A leucine sat on one of the target's helices, a nonpolar side chain with arginines close by on either side. That mix of oily and charged surface was the site, and the target was a ribonuclease from the Parcubacteria group.

The target's sequence: MRTHAPKYFVGIDEVGRGPLAGPVAVGALAATPAVVRQFRSIKESKQLSPEARERWYARISLARVDGLRFAASFVSANVIDRKGIVFAIRLALMRSLKKLKVSPNSCTVLLDGGLYAPKAYERQKTIIHGDAKKTVIAMASVVAKVLRDRKMVRLDKKYPHYGFRAHKGYGTKAHYRALKKHGFSPFHRRSFLKKYKVEP

The starting design, an 88-residue minibinder: MTIKEFLKKLIREVGKKGKLSKESRDDRKWLIFLFKNKGKIEEFKKKLLEIVKEVLKETGLEEDEKEAEEIVKELMELGKKLVKEDEE

In silico complex, binder last:
Amino acid sequence: MRTHAPKYFVGIDEVGRGPLAGPVAVGALAATPAVVRQFRSIKESKQLSPEARERWYARISLARVDGLRFAASFVSANVIDRKGIVFAIRLALMRSLKKLKVSPNSCTVLLDGGLYAPKAYERQKTIIHGDAKKTVIAMASVVAKVLRDRKMVRLDKKYPHYGFRAHKGYGTKAHYRALKKHGFSPFHRRSFLKKYKVEP
Amino acid sequence: MTIKEFLKKLIREVGKKGKLSKESRDDRKWLIFLFKNKGKIEEFKKKLLEIVKEVLKETGLEEDEKEAEEIVKELMELGKKLVKEDEE
């Protein structure tokens, strides 16, 4: 019996699990093995400078002429507050997989960390530090990171006092100082901040 | 750096004579792969144009159809040159 390469590898990664503000994102990317091999030198998104991430995003985007597909889905802070971060990530994951329009029978899904695809994707593997170990996961990671960062930059224009452009919603000292001074924006994850108290 | 600026820099760096950086060598290999595996040239060009337009629109910085057409023209010229060089 011979093992056959899948028609597609699908890479999946999440971005924005930890921030105090903004949406969580899940990126999903489908490509043939031949296309994935062209990206072997990609590094995990957090090791890349913003400029390097944009360069890789442009290469990934252009590879769509050769059948590469990607999608990212975002779940708001409001939904995170009502349903929890685990539910939000799974919702974004399911939405991104649906947008790819790749049959479960035609692919092998490779997922970062603790993520899992629906059981219909029988060929799937969850890989600890997968964005450092698997090219297709690193590609999905870059897509999700670039797109989420752009949303946070746009949010910074709407709510400029929190520093979203720089910290992308993460809990830096500057972010906590802004919270103390200005209170919560509508895009803050209040459920993540239940233990945080602003002195009157 | 905008995606527009990146695409123009990529075209310039991969297209220059002399020794290429590691990054530019990787870009060259990738472009050769894309252009060797194209189907009909006009269909490929049209698809590439739609993708470049979409990518430029995503940034919100430079959404100029004329700019997208210029970038695609340059990419097509570079890709054709690179494939020919690779086959020598």

All the structures here were computed, and every effect on binding is an estimate that no experiment has checked. A script made each candidate by replacing binder residues in the reference, meaning the top-ranked design up to that point.

## Candidate 1: W30H

W30H, in the binder's second helix, ranked lower than the starting design. Tryptophan had rested against the target's Arg59 and Leu62. Histidine kept Arg59 and reached the target's Phe39, but let go of Leu62. A smaller, more polar ring probably suited this nonpolar patch less well.

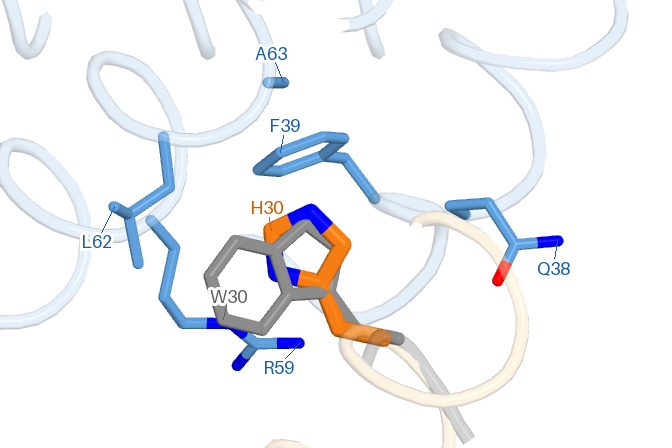
W30H, with the old side chain in gray, the new one in orange, and target residues including Phe39, Arg59 and Leu62 in blue. Dashes in these pictures mark polar contacts in a single prediction; only those that persist from model to model count as bonds in the text.

## Candidate 2: L48R

L48R, in the third helix, gave a far poorer predicted binder. Leucine had lain against the target's Val65, and with arginine the binder could no longer be placed reliably. Presumably a long, charged side chain was hard to accommodate where two nonpolar ones had met.

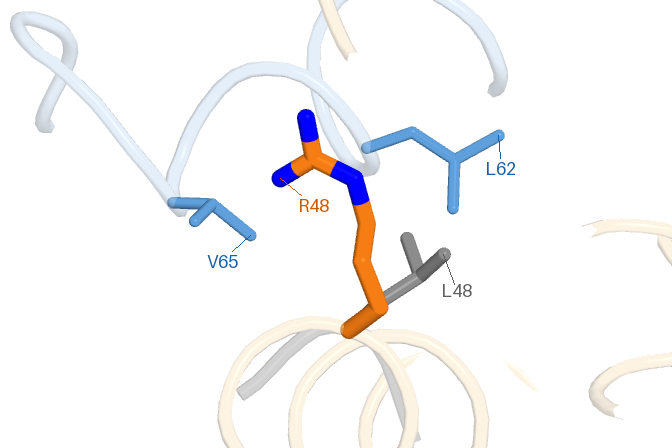
L48R beside the target's Leu62 and Val65.

## Candidate 3: I3Q and E23Y

Together, I3Q in the first helix and E23Y in the second ranked far lower. The binder's Ile3 had touched the target's Tyr57, while its Glu23 had formed a salt bridge, a pairing of opposite charges, with the target's Arg55. No dependable complex emerged, and this candidate alone could not say which replacement was responsible.

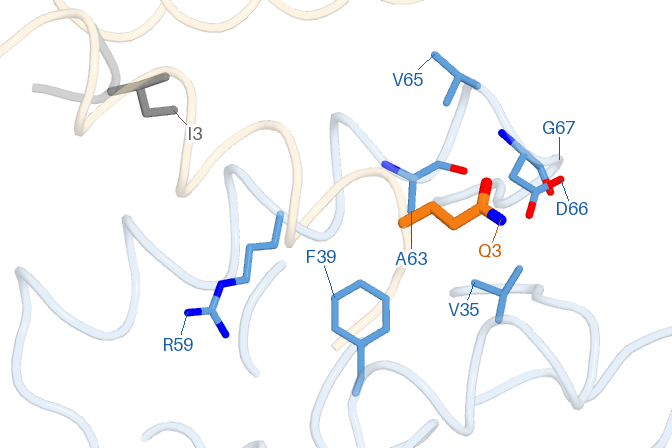
I3Q laid onto the earlier design's pose, with target residues including Val35, Phe39, Arg59 and Val65.

## Candidate 4: E23Y

E23Y by itself also ranked far lower. The binder's placement was again uncertain, so tyrosine was enough to do the damage, and the effect of I3Q stayed unknown. Either the ring's bulk or the loss of a negative charge beside the target's Arg55 could have been the cause.

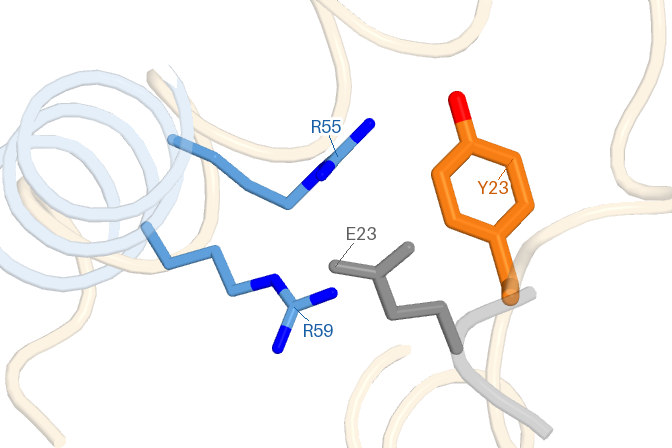
E23Y overlaid on the earlier design's pose, near the target's Arg55 and Arg59.

## Candidate 5: E23V

With E23V, the design was once more a far poorer predicted binder, and it found no convincing position on the target. Valine is small and tyrosine large, but neither can pair with the charge of the target's Arg55. That pointed to the loss of this polar partnership more than to size.

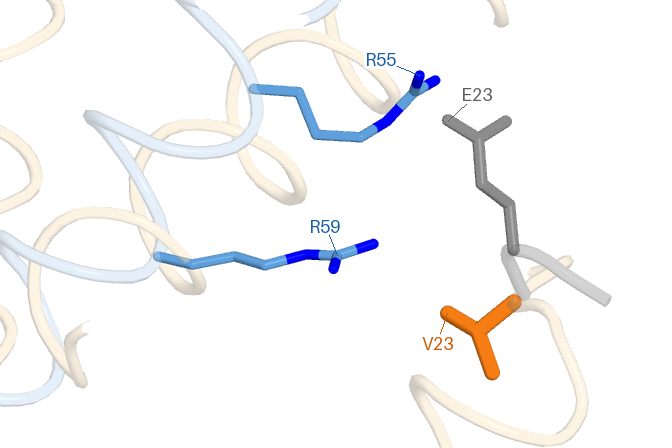
E23V superimposed on the earlier design's pose, with the target's Arg55 and Arg59.

## Candidate 6: I51V and V55N

I51V and V55N, a turn apart on the third helix, ranked higher, and both entered the reference. Valine at 51 kept isoleucine's contacts with the target's Leu62, Arg64 and Val65. At 55, valine had only grazed the target's Ser61 and Arg64, whereas asparagine hydrogen-bonded to both. Offering an amide to polar neighbors was a plausible source of the gain, though neither replacement was tried alone.

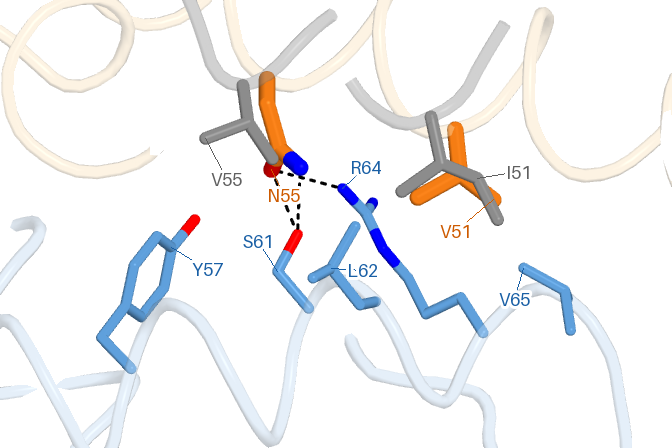
I51V and V55N facing the target's Ser61, Leu62, Arg64 and Val65.

## Candidate 7: W30F

W30F made a better predicted binder and was carried forward. In the reference, tryptophan now lay against the target's Phe39, Arg59, Leu62 and Ala63. Phenylalanine held all of these and added Gln38. Nearby, the binder's Asp26 gained a hydrogen bond to the target's Ser41 and a salt bridge to its Arg59, although the binder's Val51 lost the target's Leu62, and its Asn55 lost the bond to the target's Arg64. A compact ring without histidine's polarity may have let the second helix settle more favorably.

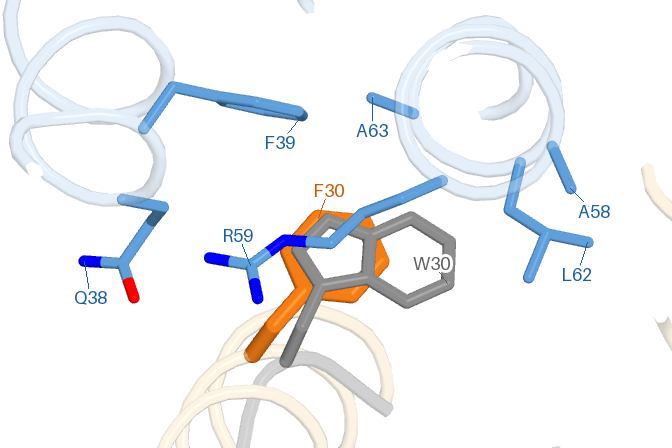
W30F among the target's Gln38, Phe39, Arg59, Leu62 and Ala63.

## Candidate 8: T59S

T59S, in the third helix, ranked higher and joined I51V, V55N and W30F in the reference. Threonine had scarcely reached the target's Arg150, but serine hydrogen-bonded to it. The binder's Glu58 added a backbone hydrogen bond with that same arginine, and its Asp26 gained a salt bridge to the target's Arg55. Dropping threonine's methyl group perhaps freed the hydroxyl to turn toward its partner.

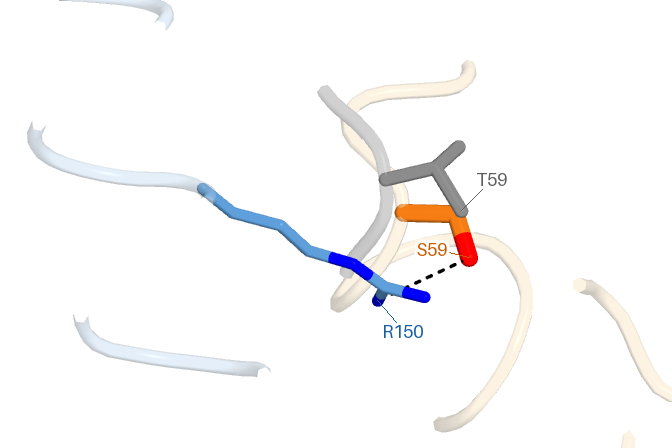
T59S next to the target's Arg150.

## Candidate 9: L75M

L75M, in the fourth helix, ranked about level with the reference and was not kept. Methionine met the target's Leu62 as leucine had, although the binder's Leu48 slipped off the target's Val65. Either nonpolar side chain seemed able to do the job.

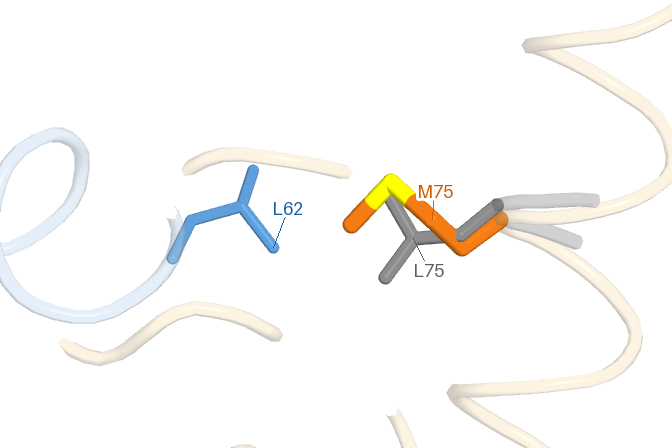
L75M beside the target's Leu62.

## Candidate 10: V51M

V51M ranked far lower. In the reference, valine touched the target's Leu62, Arg64 and Val65; methionine kept only Leu62 and shifted toward Ser61. Farther off, the binder's Asp26 lost its links to the target's Ser41 and Arg55. Since isoleucine and valine had both fitted, this spot probably preferred a compact, branched shape to a long, flexible one.

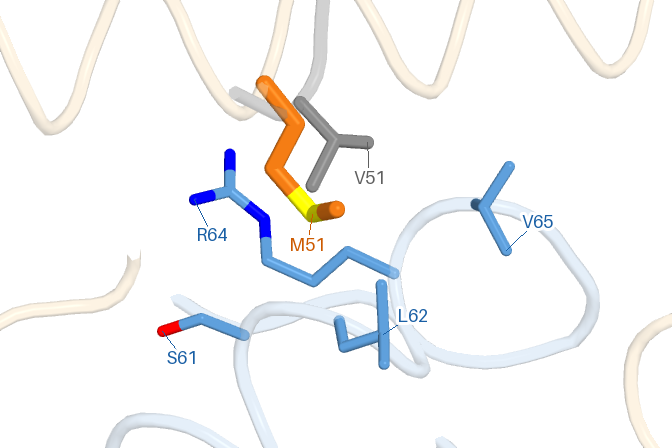
V51M with the target's Ser61, Leu62, Arg64 and Val65.

## Candidate 11: F33M

F33M, in the second helix, produced a far poorer predicted binder. Phenylalanine had spanned the target's Ala34, Val35 and Gln38, while methionine reached only Gln38. The binder's Met1 also came away from the target's Glu54 and Arg55. A broad ring likely covered the alanine and valine in a way a thin chain could not.

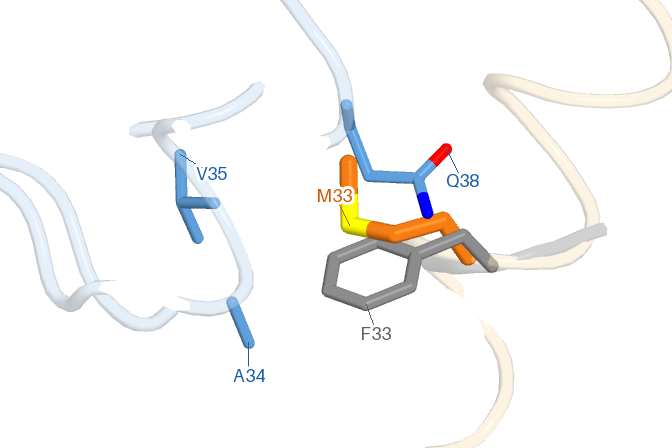
F33M opposite the target's Ala34, Val35 and Gln38.

## Candidate 12: F30Y

F30Y left the ranking essentially unchanged, so phenylalanine stayed. Tyrosine retained the target's Phe39, Arg59 and Ala63 and traded Leu62 for Gln38, suggesting room for a hydroxyl on the ring. Notice that the binder's Glu23 lost its salt bridge to the target's Arg55 at no evident cost, so that bridge was not indispensable in this design.

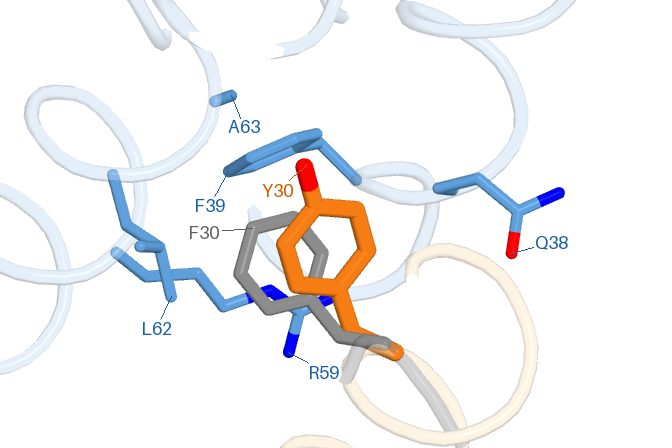
F30Y amid the target's Gln38, Phe39, Arg59, Leu62 and Ala63.

## Candidate 13: F30E and F33Q

The pair F30E and F33Q ranked far lower. The binder's two rings had covered a stretch of target that included Val35, Phe39 and Leu62, and without them no trustworthy arrangement was found. Polar side chains were probably a poor match for that surface, though their separate effects could not be told apart.

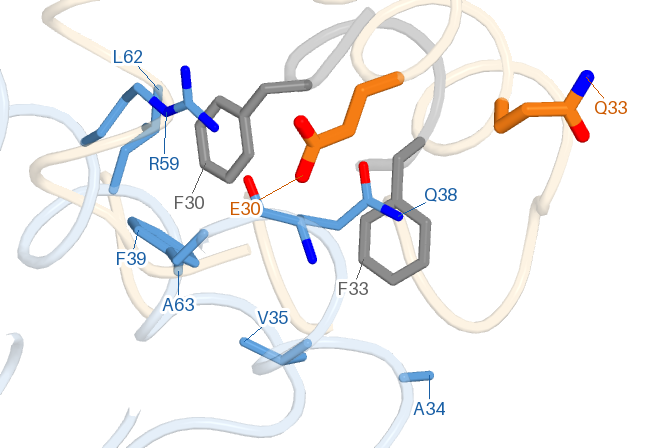
F30E and F33Q laid onto the earlier design's pose, with target residues including Val35, Phe39, Arg59 and Leu62.

## Candidate 14: V51D

V51D was a far poorer predicted binder than the reference. Aspartate stayed against the target's Arg64, without forming a salt bridge, and gave up valine's contacts with the target's Leu62 and Val65. Putting a charge beside those nonpolar residues was probably costly, and a new salt bridge from the binder's Lys38 to the target's Asp66 did not make up for it.

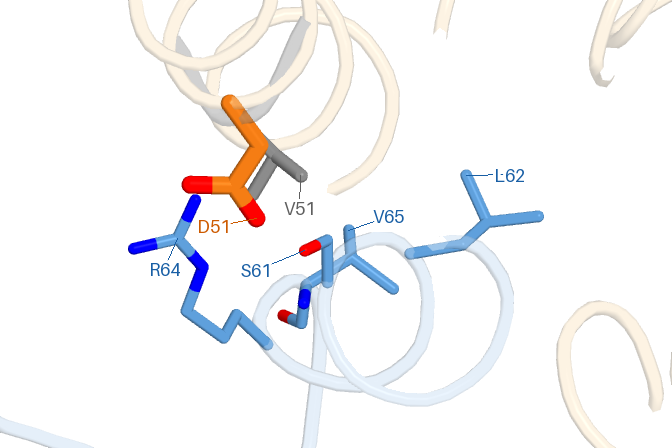
V51D near the target's Ser61, Leu62, Arg64 and Val65.

## Candidate 15: V51W and L75V

Combining V51W with L75V sent the design far down the ranking. Tryptophan touched the target's Ser61, Leu62 and Val65 and hydrogen-bonded to the backbone of Ser61, but lost Arg64. The shorter valine at binder position 75 no longer reached the target's Leu62. Crowding at one position, a gap at the other, or both could have been to blame.

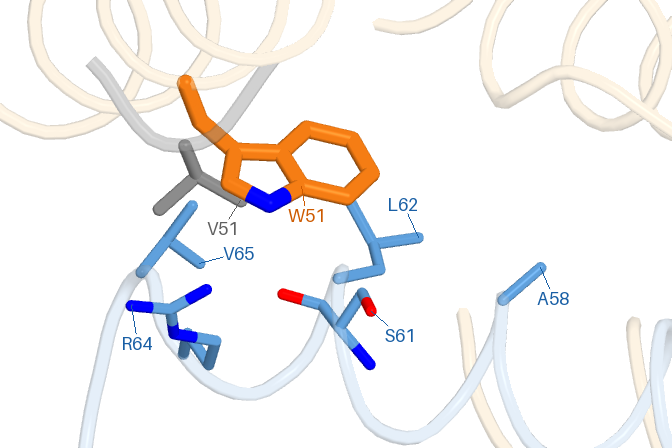
V51W against target residues including Ser61, Leu62, Arg64 and Val65.

## Candidate 16: E58K

E58K, in the third helix, ranked lower. Glutamate had made a hydrogen bond to the target's Tyr57, a salt bridge to its Arg64 and a backbone hydrogen bond with its Arg150. Lysine kept none of these and merely brushed the target's Leu147. A positive charge was presumably unwelcome among those arginines.

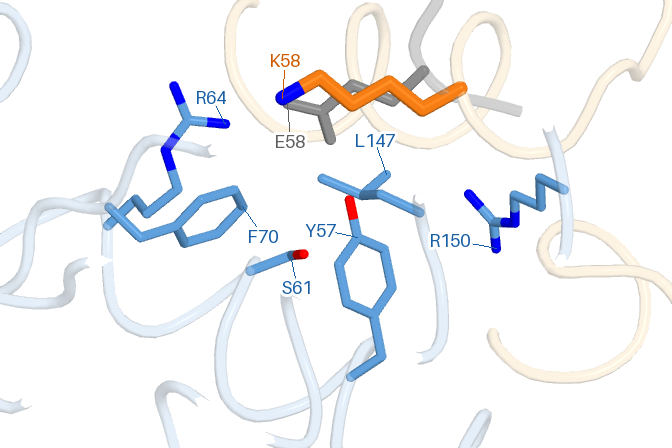
E58K with target residues including Tyr57, Arg64, Leu147 and Arg150.

## Candidate 17: E23Q and F33A

E23Q with F33A yielded a poorer predicted binder. Glutamine stayed against the target's Arg55, with a hydrogen bond in place of the salt bridge. Alanine lost the target's Ala34 and Val35 and hardly met its Gln38. Either replacement may have contributed, and the contacts did not explain why the pair fell less than F33M alone.

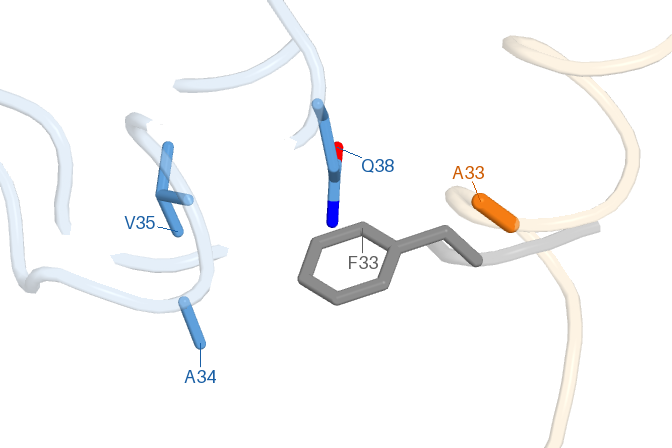
F33A across from the target's Ala34, Val35 and Gln38.

## What the predictions favored

The best design overall was candidate 8, which carried W30F, I51V, V55N and T59S. It ranked far higher than the start, and its interface was modeled with confidence.

Its sequence: MTIKEFLKKLIREVGKKGKLSKESRDDRKFLIFLFKNKGKIEEFKKKLLEVVKENLKESGLEEDEKEAEEIVKELMELGKKLVKEDEE

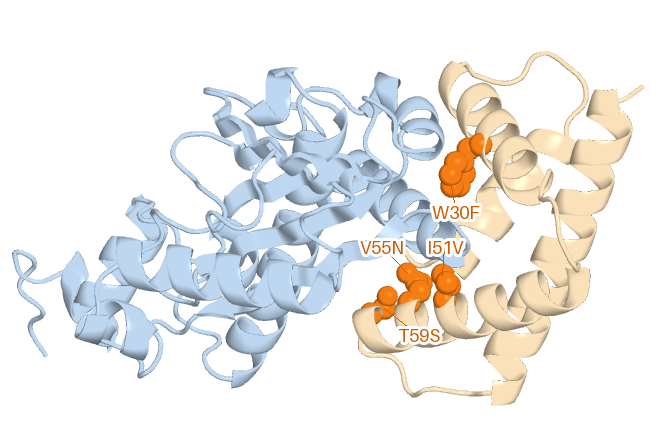
The whole final complex, with the target in pale blue, the binder in pale orange, and side chains that differ from the start as orange spheres.

So what did this target want? First, the predictions favored well-fitted nonpolar cover for its Leu62 and Val65 and the patch around its Val35 and Phe39. On the binder, that meant phenylalanine or tyrosine at 30, phenylalanine at 33, leucine at 48, a compact branched residue such as valine at 51, and leucine or methionine at 75.

Around that core, they favored acidic binder residues at 23, 26, 27 and 58, facing the target's Arg55, Arg59 and Arg64. Small hydrogen-bonding side chains completed the picture: the binder's Ser59 for the target's Arg150 and, with the caveat that it arrived alongside I51V, the binder's Asn55 for the target's Ser61.

The choices to avoid, by these predictions, were arginine at binder position 48, a long, bulky or acidic side chain at 51, histidine at 30, giving up the ring at 33, tyrosine or valine at 23, and a reversed charge at 58.